Interviewer: The starting design is a nanobody against the bacterial REDY-like protein HapK.

Target: MPKEIILYNLKDAVTDEEYQRYCADKKGPLIKSLPSCNDFTLVRITGSQKGEIPYAYVGIVDVTSIEDWKRDASSEPFQGFLKEWIPMVKDFHILMGSEVYGR

Starting design: QVQLQESGGGLVQAGGSLRLSCAASGRTSDIELIGWFRQAPGKEREFVATVFILLDIKVYADFVKGRFTLSRDNAKNMVYLQMNSLKPEDTAVYYCGANGPGGNLFTAEDYDYWGQGTQVTVSS

The predicted pose of the binder on its target:
């Protein structure tokens, strides 16, 4: 099963509390509403064996297909979401993967 | 080490159309996004549209809604901006920019590579 994975940090002016509120109210519901979204998990990284935490957040979307996801990512609701989300984040790194082992 | 070259600008009457092209060369595998900005005389570069390369996610400025469309030819490392229903206020030099790792993609300062620009002139 394909997965869209995004690693990122918040911009300095954005607190975890503000961002997590935004995720509960806006990002989470928007992503879960997309037809291509089978599941969405958003993780705040709280520790690192190396001490430094290079990315504070990891988003993981189980998608029906990369084609379906690209179609949904081009949609007007997703465009509106991006205009809100991009100004709050930095250092983002978008990855695609295939499930090797899962539920 | 990315080079960008714009083409497709020109003179067109209001209501007309143009297609701008941005050719990318060099270490293009490092490019995360390619976008278009424009600059009218005496103004700062203004965001027009951008595409995230990996997932083909496109973002447009509000003033563009419905008139301009991004597209890509991955085999040729080309990004196109189809501009329809052009207005005199669209007159500007259009610049292709690339990269912009995690900054505010609406701000030119967050783009690492730029082309030389192509003039679009829309007569009334």
């Amino acid at each position: 099963m394909p997965k869209e994975i995004i690693l990122y940090n918040l911009k300095d002016a954005v607190t975890d509390e503000e961002y997590q509120r935004y995720c509960a109210d806006k990002k989470g519901p928007l992503i879960k509403s997309l037809p291509s979204c089978n599941d969405f998990t958003l993780v705040r990284i709280t520790g690192s064996q190396k001490g430094e935490i290079p990315y504070a957040y990891v988003g993981i979307v189980d998608v029906t297909s990369i084609e379906d996801w690209k179609r949904d990512a081009s949609s007007e609701p997703f465009q509106g979401f991006l205009k809100e989300w991009i100004p709050m984040v930095k250092d983002f790194h978008i990855l695609m993967g295939s499930e090797v082992y899962g539920r | 080490q990315v080079q960008l070259q714009e083409s497709g600008g020109g003179l067109v009457q209001a209501g007309g159309s143009l297609r701008l092209s941005c050719a990318a060369s060099g270490r293009t595998s490092d490019i995360e996004l390619i976008g278009w900005f424009r600059q009218a005389p005496g103004k700062e570069r203004e965001f027009v549209a951008t595409v995230f390369i990996l997932l083909d996610i496109k973002v447009y400025a509000d003033f563009v809604k419905g008139r301009f469309t991004l597209s890509r030819d991955n085999a040729k490392n080309m990004v196109y901006l189809q501009m329809n229903s052009l207005k005199p206020e669209d007159t500007a030099v259009y610049y292709c920019g690339a990269n912009g790792p995690g900054g505010n993609l609406f701000t030119a300062e967050d783009y690492d590579y730029w082309g030389q620009g192509t003039q679009v002139t829309v007569s009334s």

How does it sit?

Designer: The binder's CDR2 loop lays hydrophobic side chains against a target strand carrying Ile94, Leu95 and Met96, and against nearby helical residues. CDR3 rests on the target's Ile86 and Lys83, while framework residues Asp62 and Lys65 form salt bridges with the target's Lys83 and Glu76. Numbering is sequential along each chain, with no antibody scheme. All structures and binding effects here are computed, not measured.

Interviewer: Each round alters the parent, the best design so far. We begin with Phe52 to Leu, Gly102 to Tyr and Asn104 to Val. In CDR2, Phe52 packs against the target's Ile86, Phe92 and Ile94. In CDR3, Gly102 grazes target residues Lys90 to Phe92, and Asn104 grazes Lys11. What's the predicted effect on binding?

Designer: Negative. No reliable pose emerges, and the substitutions can't be judged separately.

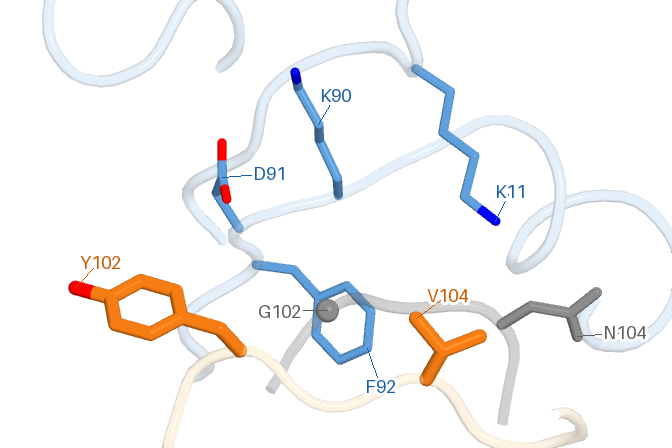
Gly102 to Tyr and Asn104 to Val near the target's Lys11, Lys90, Asp91 and Phe92, with old side chains gray, new ones orange and target residues blue. Only one of the repeated predictions is pictured each time, with dashes for its possible hydrogen bonds; the text counts only contacts that most of the models share.

Interviewer: Is predicted binding worse or better with just Gly102 to Asp, at that lightly touching position?

Designer: Neither. Asp102 finds no lasting partner, suggesting its charge has little to offer here.

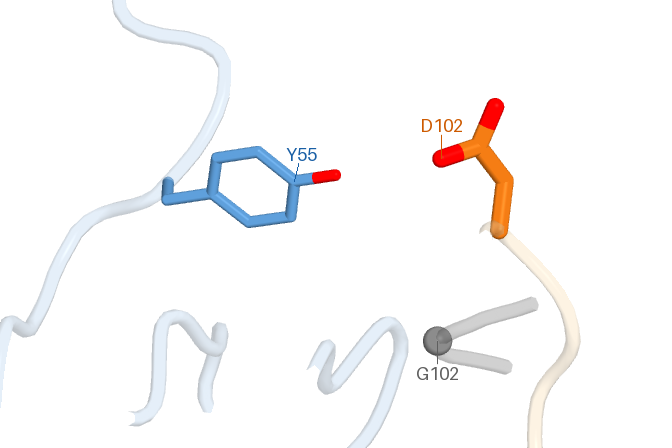
Gly102 to Asp, with the target's Tyr55.

Interviewer: Next come Phe52 to Arg and, in CDR3, Gly103 to Asn. The glycine brushes the target's Ile86 and Phe92, which Phe52 also contacts. Is this a predicted upgrade?

Designer: No, a downgrade, with no dependable pose. Burying a charge among hydrophobic residues is probably costly, though replacing the glycine could matter too.

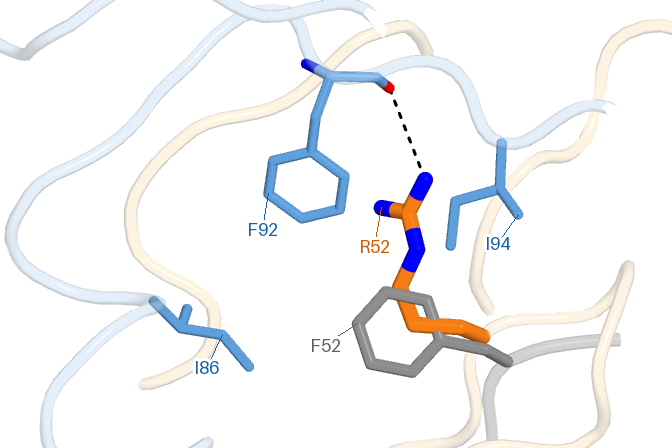
Phe52 to Arg beside the target's Ile86, Phe92 and Ile94.

Interviewer: In CDR2, Leu54 lies on the target's Leu95 and Met96, and Leu55 on its Glu4, Trp69, Ile94 and Met96. Should I expect a better binder from ordering Leu54 to Asn with Leu55 to Thr?

Designer: No, expect a worse one. Its placement is uncertain. Smaller polar side chains likely cover this oily patch poorly.

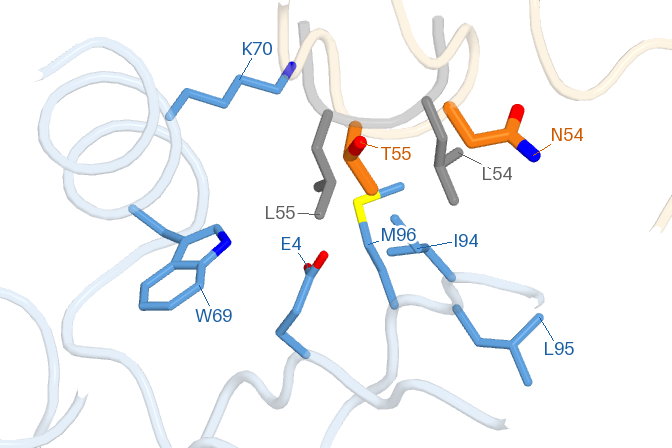
Leu54 to Asn and Leu55 to Thr near the target's Trp69, Ile94, Leu95 and Met96.

Interviewer: Take Phe52 to Leu, on its hydrophobic patch, with Asp56 to Asn and Asn104 to Ala. Asp56 in CDR2 leans on the target's Lys70, and Asn104 skims its Lys11. Tell me whether modelled binding ends up better or worse.

Designer: Worse, without a trustworthy pose. Removing a negative charge near a lysine might hurt, but that change isn't isolated.

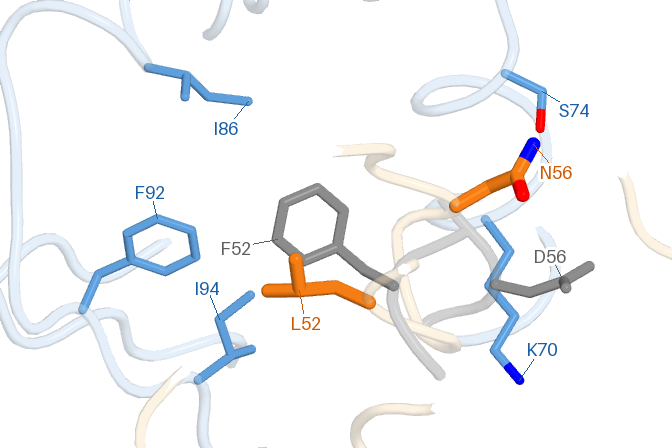
Phe52 to Leu and Asp56 to Asn near the target's Lys70, Ile86, Phe92 and Ile94.

Interviewer: What's the computed effect of Leu55 to Val, where leucine reaches the target's Glu4, Trp69, Ile94 and Met96?

Designer: Neutral. Valine keeps Ile94 and Met96 and gives up the others, so hydrophobic contact with that strand may be what counts.

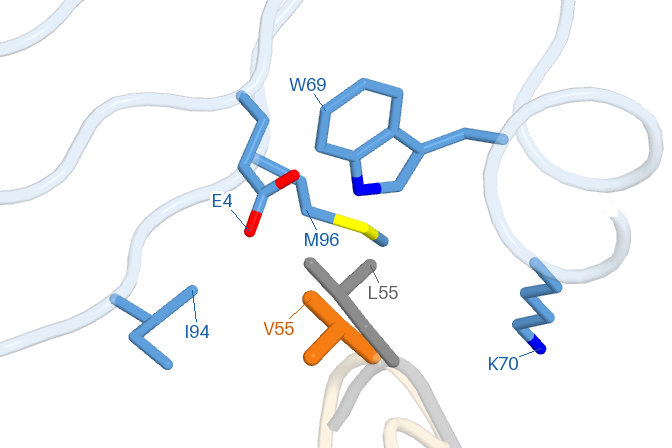
Leu55 to Val among the target's Glu4, Trp69, Ile94 and Met96.

Interviewer: Now Phe52 to Trp, Val59 to Thr and Gly103 to Ser. Phe52 and Gly103 border the target's Ile86 and Phe92, while Val59 just reaches its Gln79 and Leu82. Is predicted binding worse or better?

Designer: Worse, and the pose is unresolved. Tryptophan may be too bulky, although either accompanying substitution could be responsible.

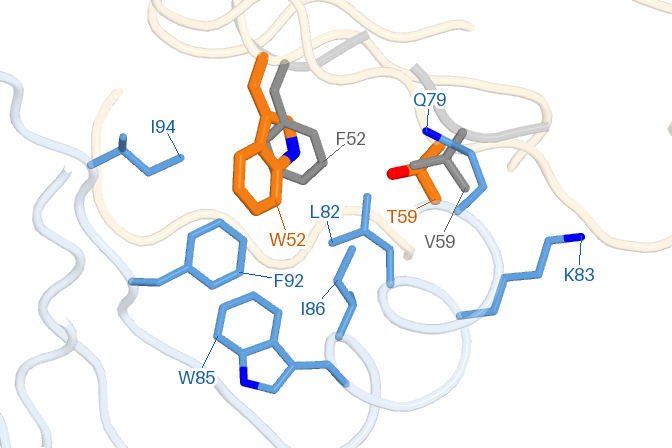
Phe52 to Trp and Val59 to Thr near the target's Gln79, Leu82, Ile86 and Phe92.

Interviewer: Is Leu55 to Glu, at the spot against the target's Ile94 and Met96, a predicted upgrade?

Designer: No, it's a downgrade, with no convincing pose. Glutamate would put a charge on hydrophobic surface, near the target's like-charged Glu4. That plausibly explains why valine is tolerated and glutamate isn't.

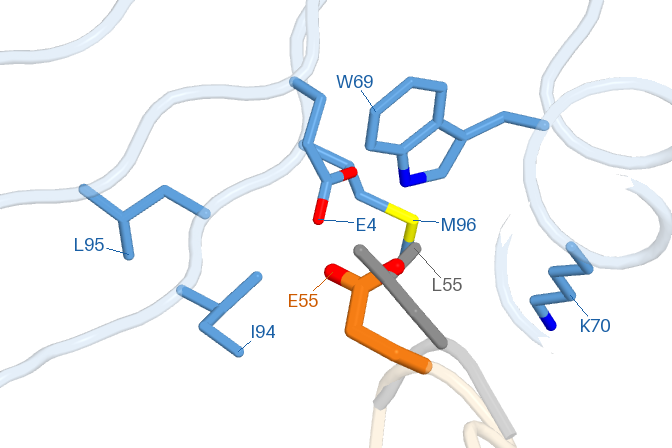
Leu55 to Glu beside the target's Glu4, Trp69, Ile94 and Met96.

Interviewer: Would Leu54 to Phe, over the target's Leu95 and Met96, be expected to give a better binder?

Designer: No, an equivalent one. The ring keeps both partners, while the binder's Leu55 loses the target's Glu4 and Ile94. Extra bulk seems to fit without adding anything overall.

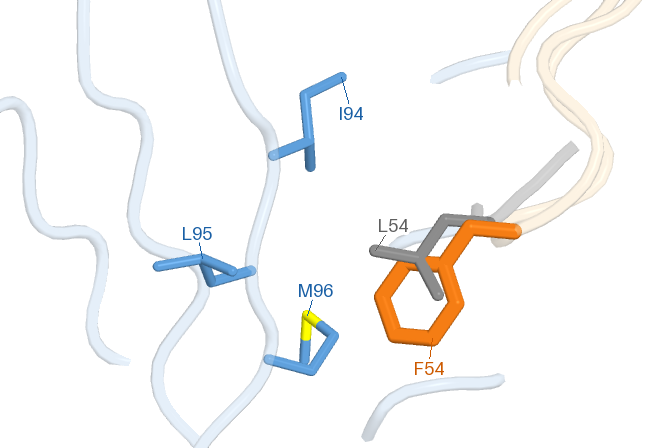
Leu54 to Phe beside the target's Ile94, Leu95 and Met96.

Interviewer: Tell me where Phe52 to Ile leaves predicted binding, given the ring's contacts with the target's Ile86, Phe92 and Ile94.

Designer: About equal. Isoleucine only grazes Ile94, so the ring appears dispensable, though the contacts don't explain why losing that packing costs so little.

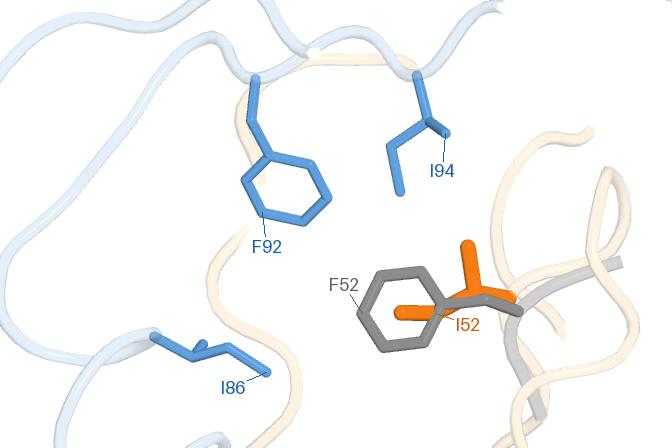
Phe52 to Ile near the target's Ile86, Phe92 and Ile94.

Interviewer: In CDR3, Asn104 skims the target's Lys11 and Phe106 rests on its Lys83. What's the predicted effect of Asn104 to Asp with Phe106 to Leu?

Designer: Positive, and this becomes the parent. Asp104 forms a salt bridge with Lys11, and Leu106 settles on the target's Ile86, although the binder's Ile57 loosens from the target's Ala73. Charge pairing and hydrophobic fit could both contribute.

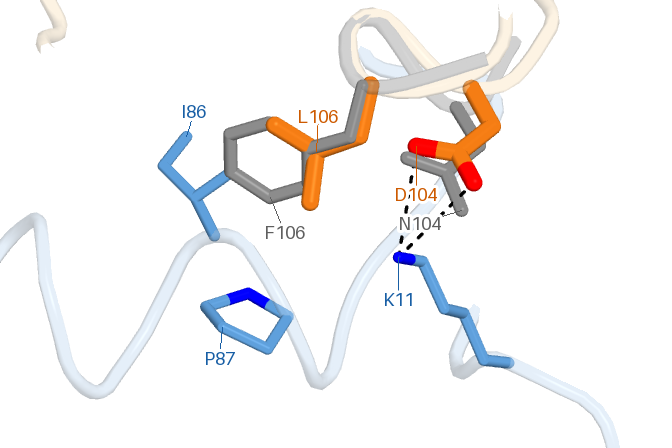
Asn104 to Asp and Phe106 to Leu with the target's Lys11, Ile86 and Pro87.

Interviewer: In this parent, CDR2's Ile57 lightly touches the target's Ala73, Phe78, Leu82 and Ile94, and Gly103 makes a backbone hydrogen bond with its Asp91. Is modelled binding worse or better with Ile57 to Asn and Gly103 to Ser?

Designer: Far worse. Asn57 packs on Ala73, but Ser103 loses the hydrogen bond and merely brushes the target's Phe92. Other contacts shuffle, with the binder's Leu55 leaving the target's Glu4 and Ile94 for Lys70. Glycine may allow a backbone shape serine resists, though polarity at binder position 57 could also hurt.

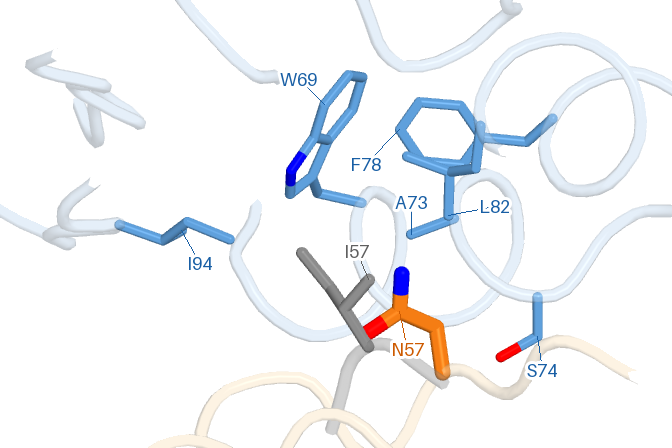
Ile57 to Asn near the target's Ala73, Phe78, Leu82 and Ile94.

Interviewer: Next are Ile31 to Leu in CDR1, with Thr107 to Asn and Tyr111 to Trp in CDR3. None of those residues steadily contacts the target. A predicted upgrade?

Designer: Yes, an upgrade, and all are carried forward. The new residues make no steady contact either, so the contacts don't explain it. An effect on loop shape is only a guess.

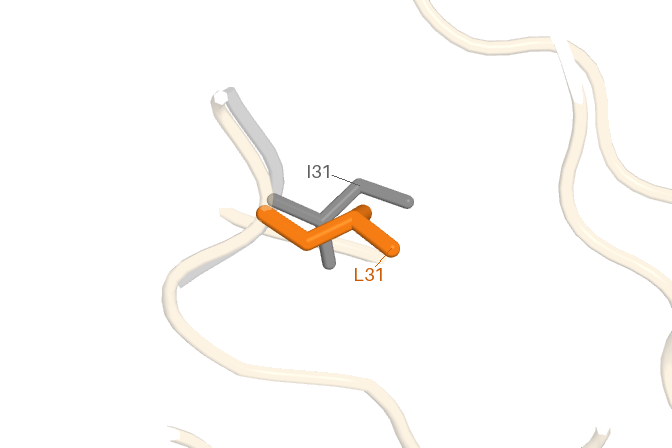
Ile31 to Leu, with no target residue close enough to draw.

Interviewer: Phe52 now sits on the target's Phe92 and Ile94, and CDR3's Leu105 on its Ile86 and Phe92. Should I expect a better binder from Phe52 to Tyr with Leu105 to Ala?

Designer: No, expect a much worse one. Tyrosine keeps the ring's partners, but alanine holds neither of leucine's. Lost packing is a likely cause, though burying tyrosine's hydroxyl may also cost something.

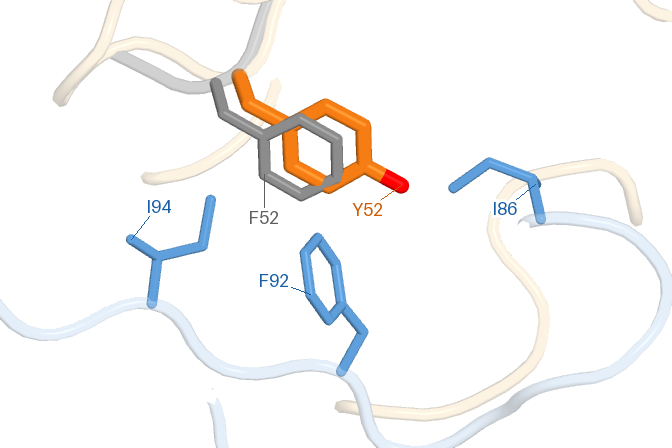
Phe52 to Tyr near the target's Ile86, Phe92 and Ile94.

Interviewer: Consider Lys58 to Met, Pro101 to Ile and Asp104 to His. CDR2's Lys58 has a backbone hydrogen bond to the target's Gln79, CDR3's Pro101 grazes its Asp91 and Phe92, and Asp104 pairs with its Lys11. Tell me how predicted binding compares.

Designer: Far worse, with no credible pose. Histidine can't supply the negative charge for Lys11, and losing proline may loosen the loop, but their effects can't be separated.

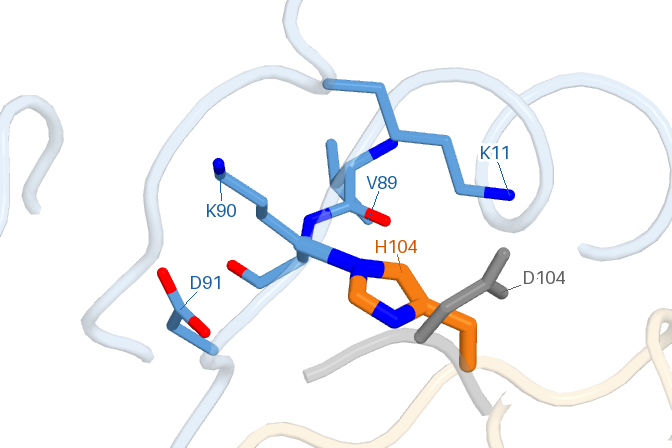
Asp104 to His near the target's Lys11, Val89, Lys90 and Asp91.

Interviewer: What's the computed effect of Phe52 to Leu alone, against the target's Phe92 and Ile94?

Designer: Positive, making this the parent. Leucine keeps both contacts and perhaps fits more comfortably than a ring or isoleucine's early branch. Its earlier losses came with other substitutions and a different parent, so they didn't reveal its own effect.

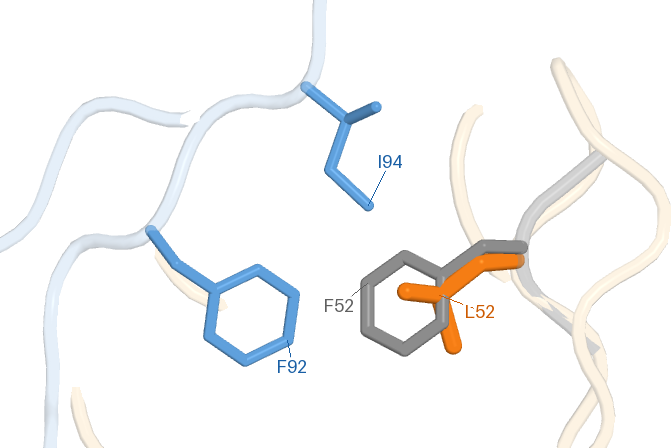
Phe52 to Leu beside the target's Phe92 and Ile94.

Interviewer: Glu109 in CDR3 has no stable target contact. Is predicted binding worse or better with Glu109 to Asp?

Designer: Unchanged, near enough. Aspartate keeps the charge and also lacks a partner, so the shortening probably matters little.

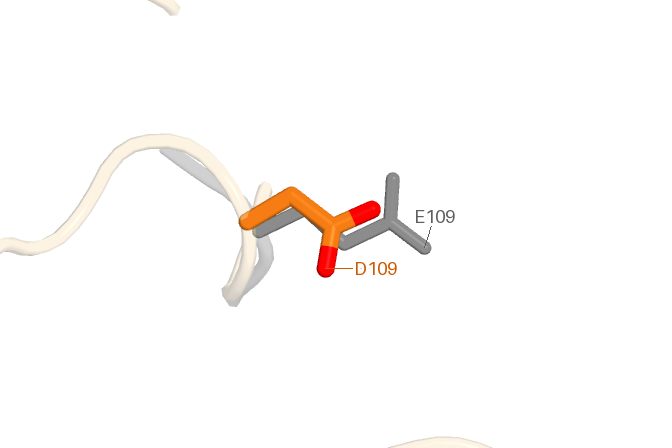
Glu109 to Asp, with no target residue within drawing range.

Interviewer: Ile53 lies in CDR2 but has no lasting hold on the target. Is Ile53 to Thr a predicted upgrade?

Designer: No, a sideways move. Threonine has no steady contact either, which may be why polarity is tolerated. The binder's Val59 gains the target's Ile86, while its Leu55 loses the target's Ile94.

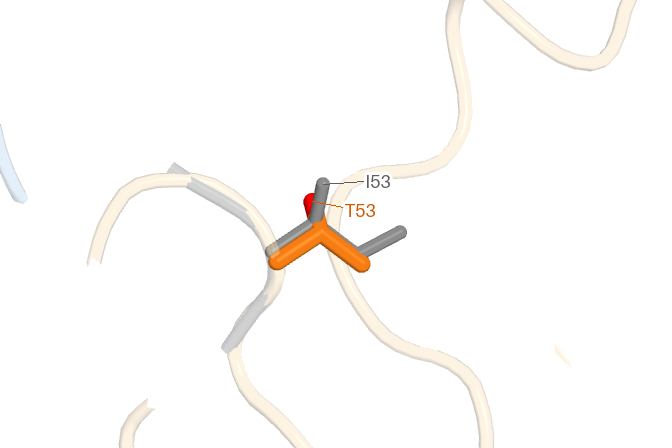
Ile53 to Thr, with no target residue near enough to show.

Interviewer: Would Ser29 to Asp and Leu33 to Glu in CDR1, plus Glu109 to Asp, be expected to give a better binder? None of the old residues contacts the target consistently.

Designer: No, an equivalent one. The acidic replacements find no steady partners, so added charge seems to do little here.

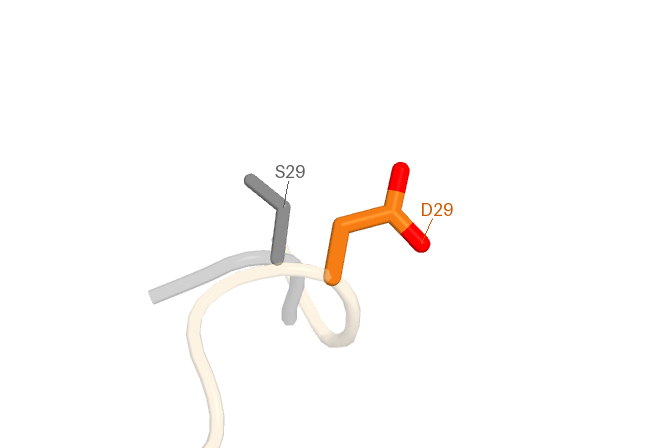
Ser29 to Asp, with no target residue close enough to appear.

Interviewer: Which design is best overall?

Designer: The one carrying Ile31 to Leu, Phe52 to Leu, Asn104 to Asp, Phe106 to Leu, Thr107 to Asn and Tyr111 to Trp. It is predicted to bind far better than the start, with moderate confidence in the modelled interface.

Final design: QVQLQESGGGLVQAGGSLRLSCAASGRTSDLELIGWFRQAPGKEREFVATVLILLDIKVYADFVKGRFTLSRDNAKNMVYLQMNSLKPEDTAVYYCGANGPGGDLLNAEDWDYWGQGTQVTVSS

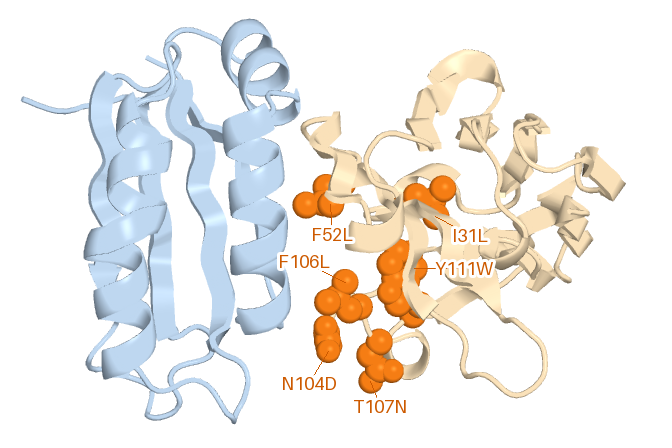
The final complex, with the target pale blue, the binder pale orange and side chains that differ from the start as orange spheres.

Interviewer: So what does this target want from a binder?

Designer: The predictions favor hydrophobic cover with well-placed polar contacts around it. In CDR2, that means leucine at 52 against the target's Phe92 and Ile94, and nonpolar residues at 54 and 55 over its Ile94 to Met96 strand. Phe54 and Val55 are each tolerated. In CDR3, the favored design has Leu105 on the target's Ile86 and Phe92, Leu106 on its Ile86 and Pro87, Gly103 hydrogen-bonding to its Asp91, and Asp104 pairing with its Lys11. It also retains the binder's Ile57 on Ala73, Lys58 bonded to Gln79 and Asp62 paired with Lys83.

The clearest thing to avoid is a negative charge at binder position 55. On evidence from combined substitutions only, the predictions also disfavor polar residues at 54 and 57, arginine, tryptophan or tyrosine at 52, shrinking Leu105, and replacing Gly103 or Asp104.